# Designing a minibinder against glycine cleavage system H protein

Target, glycine cleavage system H protein from Wickerhamomyces: MFSRSLLRSSSATSRLMLNNTLKLSFRYQSSLIGKFNKESLINTYSKGPIDLRFTEDHEYVAAHPDQTAFIGITKYASDAIGDVTFVELPEIGDKIDQGDVIGSIESVKSSNDIFAPISGEVIAINEQLNDNAPLVNSDPLGDGWIVQVKVEDAEQLKELQNEQEYEESLKQDA

Starting binder: QESEFEKEMRKAMQKLFNQERKDLQQFFRENGIDDKKDREQYRDLFKARRQAIIQAYERAKAAQ

Here is the predicted structure of the unmutated complex.
């Protein structure tokens, strides 16, 4: 019995199951990567669009249309590091090459280098971290940003993982 | 769940380490140290020192 009514009933059931899977996936991504804080400078700096990219070392890049980008770490990384005591910031004017160590995030548990996701020049640092390093834990994809850079080579952004690719990489590490 | 004492100690370490970073940058400027590899060598020494101070505090706290 292969009527269209039976197929529509099966389709409705399939869409319900797909919808539940999508909701779980979104919550899982939010929990691991961290909540993007739309009220923070990493978003309000420009009208967008923002190109959000990730590295294997758990840095993110929030790139803006004017060829500048904010760099920080994900919630996954900040949770693994633990309560942050100190953030070693670079200096404004520093020239960085992709893969360079540009600072560190330090806790009683570990010390973790921050690797430059892209080549560029440091044009701002998050000076709030000098007095409030725990922002890296409480708002990593927001007020816990670390540096802002002028992007030297925008093609390097295309080499980085998008949100879905990064999320998949975290599941393999588990 | 950081206690008031723990918060005070964290802020004291942050203040100390931030001043050391500023002093190091001034040292680089005054001595014309511009090479990334040379700067990183100094950076690594101070990083090791910071970690020793942080870990010593953690051990003292745990001994209470």
């Amino acid at each position: 019995m292969f009527s269209r009514s039976l197929l529509r009933s099966s389709s409705a059931t399939s869409r319900l199951m797909l919808n539940n899977t999508l909701k779980l996936s979104f919550r899982y991504q939010s929990s691991l990567i961290g909540k993007f804080n739309k009220e923070s400078l990493i978003n309000t700096y420009s009208k967008g669009p923002i190109d959000l990219r990730f590295t294997e070392d758990h840095e993110y890049v929030a790139a803006h249309p004017d060829q500048t980008a904010f760099i920080g770490i994900t919630k996954y990384a900040s949770d693994a590091i633990g309560d942050v005591t100190f953030v070693e910031l670079p200096e404004i004017g520093d020239k960085i090459d992709q893969g360079d160590v540009i600072g560190s995030i330090e806790s009683v548990k570990s010390s973790n280098d921050i690797f430059a996701p892209i080549s560029g020049e440091v044009i701002a640092i998050n000076e709030q971290l000098n007095d409030n390093a725990p922002l890296v834990n409480s708002d990593p994809l927001g007020d816990g940003w670390i540096v802002q850079v002028k992007v030297e080579d925008a093609e390097q952004l295309k080499e980085l993982q998008n949100e879905q690719e990064y999320e998949e990489s975290l599941k393999q590490d588990a | 769940q950081e206690s008031e004492f723990e918060k005070e100690m964290r802020k004291a370490m942050q203040k100390l380490f931030n001043q050391e970073r500023k002093d190091l940058q001034q040292f680089f400027r005054e001595n014309g140290i511009d090479d990334k590899k040379d700067r990183e060598q100094y950076r690594d020494l101070f990083k090791a020192r910071r970690q020793a101070i942080i870990q010593a505090y953690e051990r003292a706290k745990a001994a209470q």

All structures and outcomes below were predicted computationally, and none has been tested by experiment.

## Round 1: Q25H

Q25, in the binder's first helix, lay against target E91 and was replaced with histidine. The predicted outcome for binding was a decline from the starting design, which remained the reference.

H25 hydrogen-bonded to target D100 instead, and the binder shifted, losing the bonds from its Q14 and N18 to the backbone of target T85 and N130. The new bond apparently did not repay those losses.

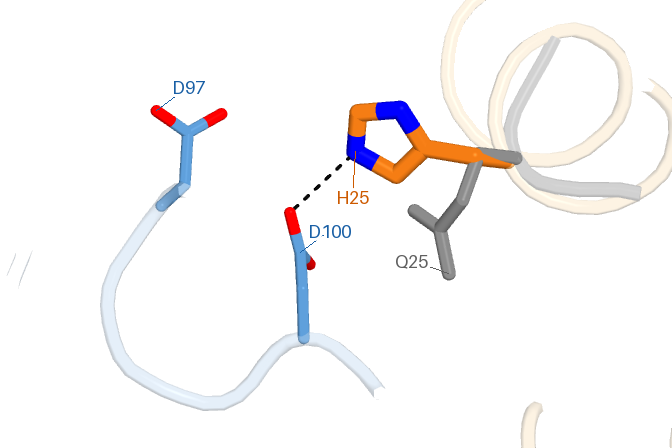
Q25H near target D97 and D100, with the old binder overlaid on the new pose, the old side chain gray, the new one orange and target residues blue. The close-ups each come from a single predicted structure, whose polar contacts are dashed; a bond that most other predictions lack is treated as absent in the text.

## Round 2: N18D

Binder N18, also in the first helix, rested on target N130 and hydrogen-bonded to its backbone. Swapped into the reference, N18D impaired predicted binding and was dropped.

D18 only grazed target F86 and N130, and binder R21 also lost its bond to N130. Aspartate lacks asparagine's donor group and brings negative charge to an acidic surface, either of which could explain the decline.

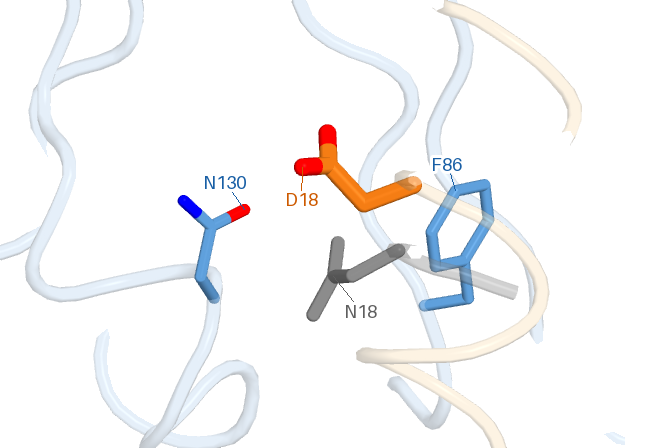
N18D beside target F86 and N130.

## Round 3: F17I, E40L and R50F

Binder F17 leaned on target F86. In the second helix, E40 brushed target V101, while R50 touched F86 and formed salt bridges with E88 and E106. The predicted affinity with all three replacements trailed far behind that of the reference.

No reliable complex emerged. Losing both an aromatic contact and the salt bridges was a plausible cause, but the effects could not be separated.

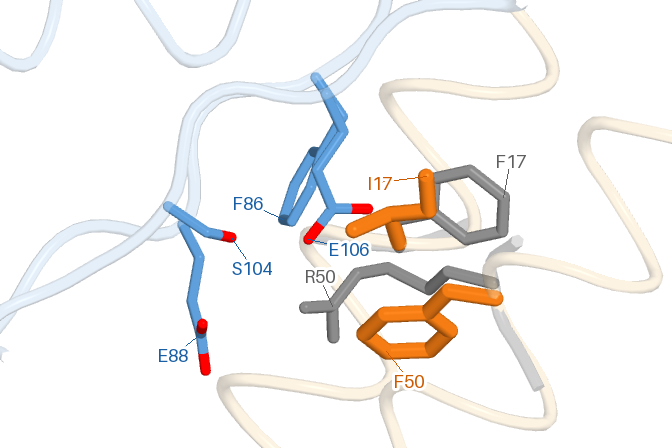
R50F and F17I overlaid on the reference pose, near target F86, E88, S104 and E106.

## Round 4: R39K

R39, in the binder's second helix, made only glancing contact with target D94 and was changed to lysine. The computed outcome was an improvement in binding, and this design became the reference.

K39 kept the positive charge but had no stable partner on the target, so the contacts did not explain the gain.

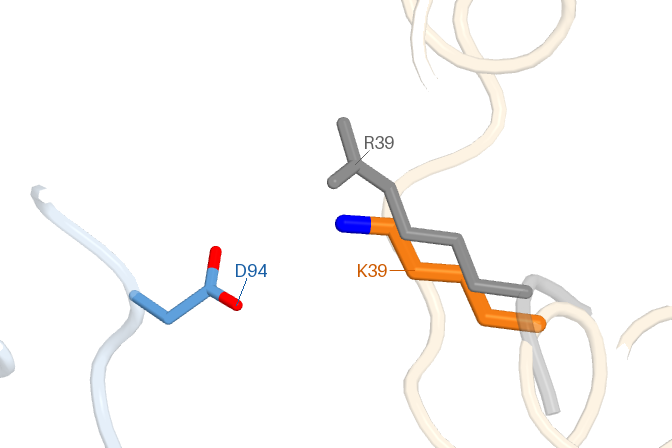
R39K near target D94.

## Round 5: Q14A, N18Q and R43Y

Binder Q14 and N18 hydrogen-bonded to the backbone of target T85 and N130, respectively, and R43 paired with target E88. Introduced together, the replacements severely impaired predicted binding and were discarded.

The binder could no longer be placed with confidence. Disturbing polar anchors on both helices at once may have been too much.

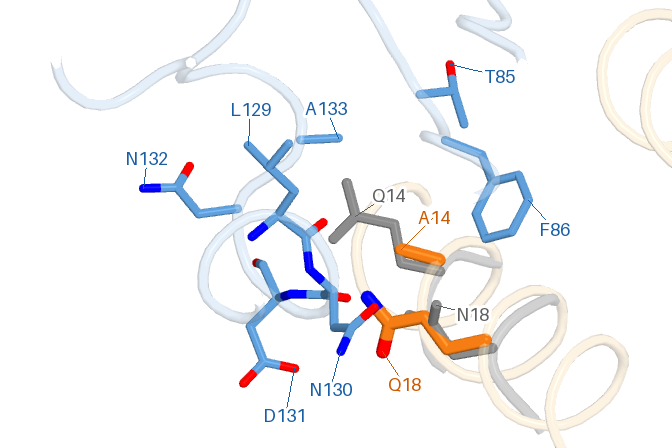
Q14A and N18Q overlaid on the reference pose, near target T85, F86 and N130.

## Round 6: R10E, R21T and Q25L

Along the binder's first helix, R10 touched target P134, R21 touched L89 and hydrogen-bonded to N130, and Q25 met E91. The variant's modelled affinity fell short of the reference's.

In a shifted pose, E10 skimmed target F86 and N130, T21 hydrogen-bonded to E88, and L25 lay against D100. Removing two arginines and adding a glutamate probably suited the acidic target poorly, although no replacement was tested alone.

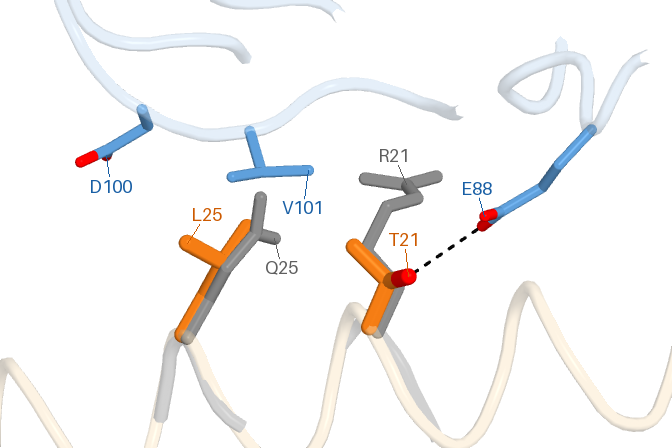
R21T and Q25L near target E88, D100 and V101, with the old binder overlaid on the new pose.

## Round 7: F17L

Binder F17, which sat against target F86, was replaced with leucine. The predicted result was weaker binding, so phenylalanine stayed.

L17 still reached target F86, but binder R10, R21 and Q25 lost their contacts with P134, L89 and E91, while new hydrogen bonds formed elsewhere. The broad aromatic ring may have seated the helix better than a smaller, branched side chain.

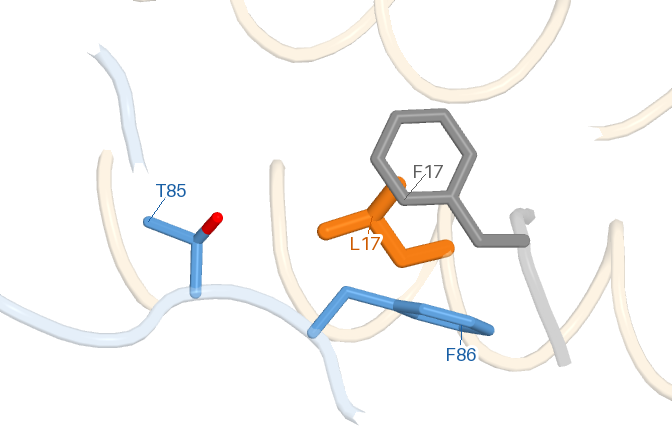
F17L beside target T85 and F86.

## Round 8: E40D

Binder E40 had only marginal contact with target V101. Swapped into the reference, the shorter aspartate reduced computed binding and was not kept.

D40 was just as peripheral. Binder K39 gained a salt bridge to target E91 while R29 lost one, and Q14 lost its bond to T85. Aspartate's lower helix propensity might have mattered, but the local contacts offered no explanation.

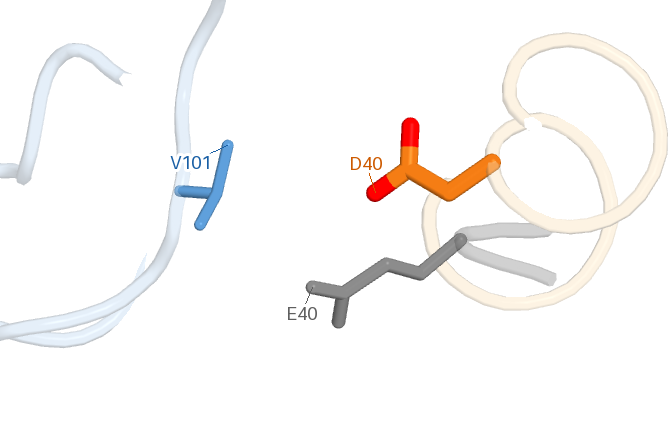
E40D near target V101.

## Round 9: K36R

K36, in the binder's second helix, formed salt bridges with target D97 and D100. The predicted affinity conferred by K36R exceeded that of the reference, and the variant took its place.

The binder moved, and R36 paired with target D57 and E59 while resting on F115. Binder M13 gained contact with F86, although Q14 and N18 lost their earlier backbone bonds. Arginine's flat, charged tip likely suited a site combining carboxylates with an aromatic ring.

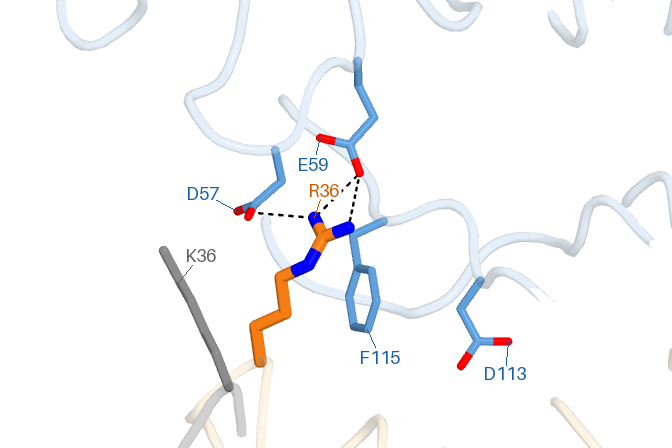
K36R near target D57, E59, D113 and F115, with the old binder overlaid on the new pose.

## Round 10: R10L, M13L and K39E

Binder R10 now touched target N130, M13 touched F86, and K39 lay on F115 and hydrogen-bonded to the backbone of G99. With all three replaced, the predicted outcome for binding was essentially no change, and the reference was retained.

Both leucines contacted target F86, with L10 also reaching N130, while E39 had no lasting partner. These positions seemed tolerant, though gains and losses could have cancelled.

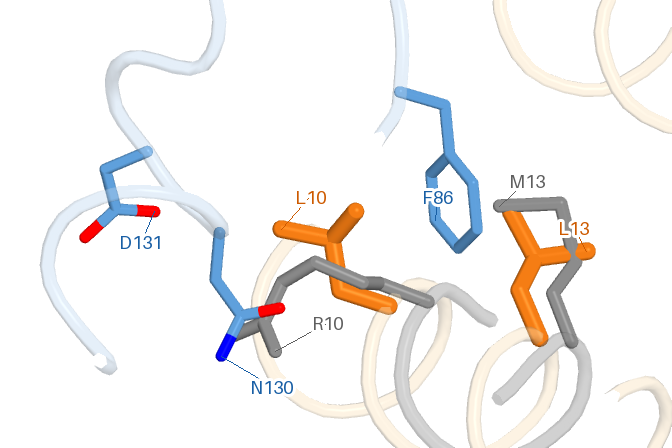
R10L and M13L near target F86, N130 and D131.

## Round 11: Q14Y, R36E and R50M

Binder Q14 lay across target F86 and E88, hydrogen-bonding to N130 and the backbone of V87 and L89. R36 paired with target D57 and E59, and R50 with E106 while also bonding to S111. Swapped in together, the replacements sharply weakened predicted binding and were set aside.

No trustworthy pose was found. A glutamate facing acidic residues was a likely liability, but the bulky tyrosine and uncharged methionine could also have contributed.

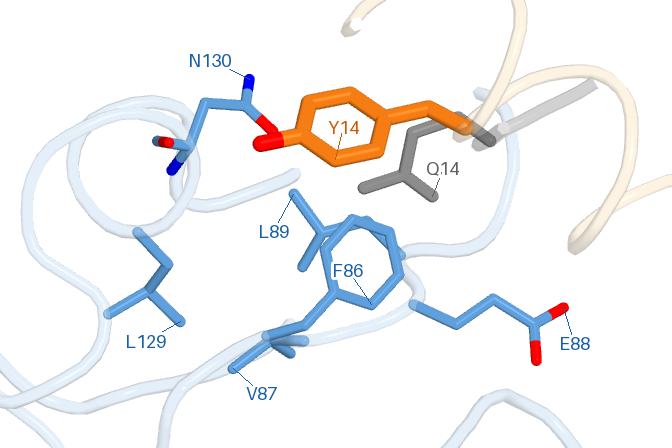
Q14Y overlaid on the reference pose, near target F86, V87, E88, L89 and N130.

## Round 12: N18R, D35S and R43L

Binder N18 hydrogen-bonded to target E88 and the backbone of L89. D35, in the binder's loop, had no consistent contact, and R43 touched target V101 and formed salt bridges with E88 and D113. The combination's computed affinity surpassed that of the reference, and all three replacements were carried forward.

R18 kept the bond to target L89 and stretched along E88 and E91. L43 nestled against V101, D113 and F115, while S35 stayed unengaged. Leucine plausibly fitted this partly hydrophobic patch, and arginine the acidic one, but credit belonged only to the set.

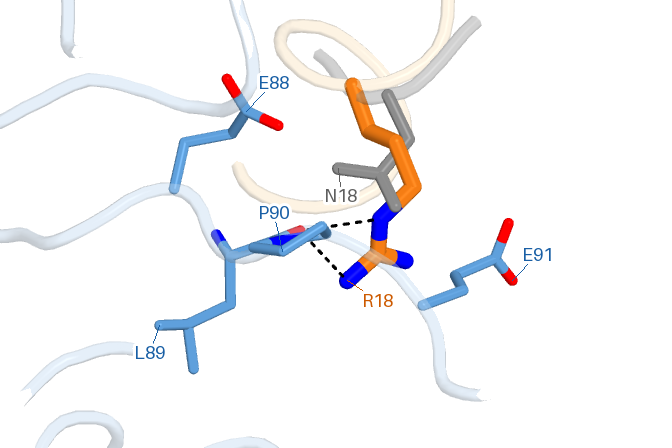
N18R beside target E88, L89, P90 and E91.

## Round 13: Q14M

Binder Q14, which touched target F86 and E88 and bonded to the backbone of V87 and L89, was changed to methionine. Predicted binding was about the same, and glutamine was kept.

M14 gave up those hydrogen bonds but covered target F86, E88 and L89, and binder R18 gained a bond to the backbone of P90. Nonpolar contact from a similarly sized side chain apparently helped offset the loss.

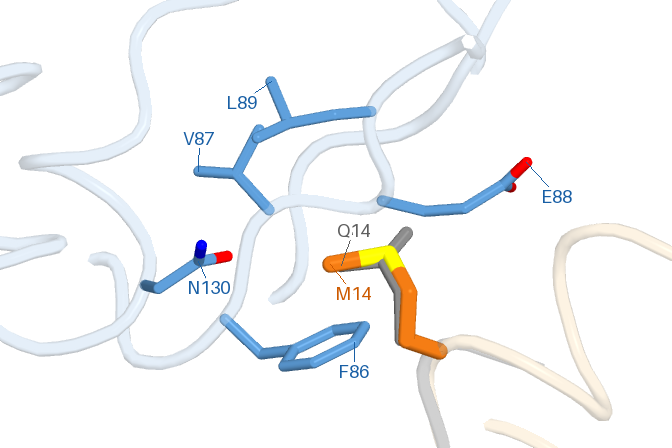
Q14M among target F86, V87, E88, L89 and N130.

## Round 14: R10V, R18Y and I54H

Binder R10 touched target F86 and bonded to the backbone of N130, while R18 lay along E88 and E91 and bonded to L89. In the second helix, I54 met target F86, E106 and V108. Swapping in all three replacements impaired modelled binding, so the reference stood.

V10 retained only contact with target N130, Y18 hydrogen-bonded to D94, and H54 bonded to T85 but left V108. Binder K22 lost its salt bridge to E91. Reduced positive charge and poorer coverage of V108 may both have contributed.

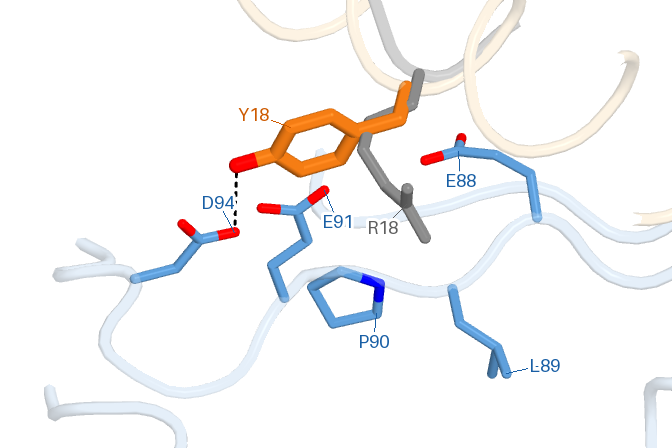
R18Y near target E88, L89, P90, E91 and D94.

## Round 15: R21I, K22E and Q51I

Binder R21 paired with target E88 and lay along V101 to G103, and K22 paired with E91 and D94. Q51 hydrogen-bonded to the backbone of target S107 and S110. The variant's predicted affinity trailed that of the reference, and it was dropped.

I21 and I51 kept some surface contact but lost the polar bonds, and E22 disengaged. Binder Q14 also lost its backbone bonds. The missing salt bridges were a likely cause, though not isolated here.

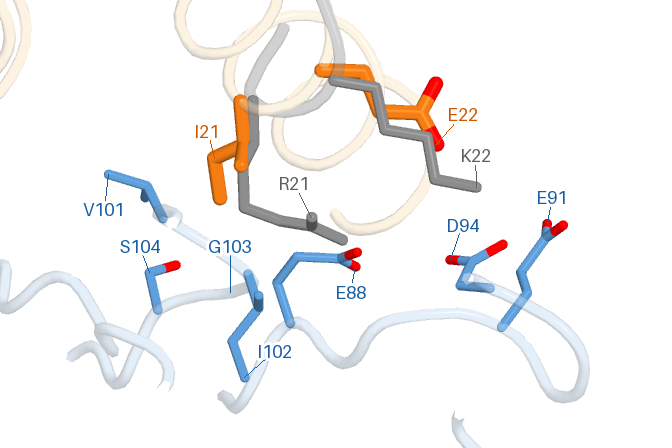
R21I and K22E near target E88, E91, D94 and V101 to S104.

## Round 16: K47E

K47, in the binder's second helix, formed a salt bridge with target D113 and a hydrogen bond to the backbone of S111. It was replaced with glutamate. The predicted outcome for binding was a steep decline, and lysine was retained.

No credible complex was obtained. Glutamate could reproduce neither interaction and probably repelled target D113, which already had binder D44 nearby.

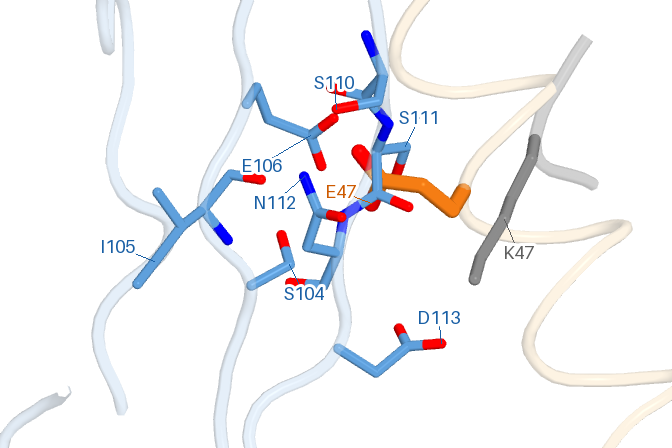
K47E overlaid on the reference pose, near target E106, S110, S111 and D113.

## The resulting design

The best design was the reference from round 12, carrying N18R, D35S, K36R, R39K and R43L. It had a confidently modelled interface and was predicted to bind far better than the starting binder.

Final binder: QESEFEKEMRKAMQKLFRQERKDLQQFFRENGIDSRKDKEQYLDLFKARRQAIIQAYERAKAAQ

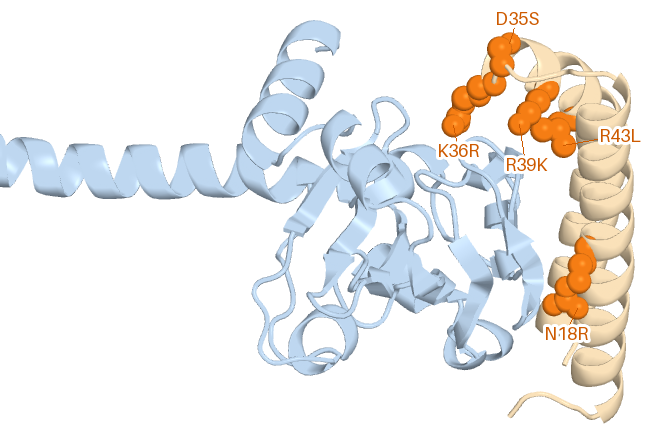
The whole final complex, with the target pale blue, the binder pale orange and side chains that differ from the start as orange spheres.

## What this target wants from a binder

The predictions favored positive side chains facing the target's acidic residues. Single replacements gave the clearest support to binder K47 at target D113 and binder R36 at D57, E59 and F115. Binder R18, R21, K22 and R50 complemented target E88, E91, D94 and E106, although their evidence came from grouped replacements.

Between the charges, the models favored aromatic F17 and aliphatic I54 around target F86, and accommodated L43 against V101 and F115. Binder Q25 and Q51 supplied hydrogen bonds to the target backbone. Position 14 accepted glutamine or methionine, and positions 10 and 13 appeared to tolerate leucine.

The predictions argued against acidic residues at binder positions 18 and 47, and less directly at 10, 22 and 36. They also disfavored stripping several polar anchors at once, and even the modest replacements F17L, Q25H and E40D weakened computed binding.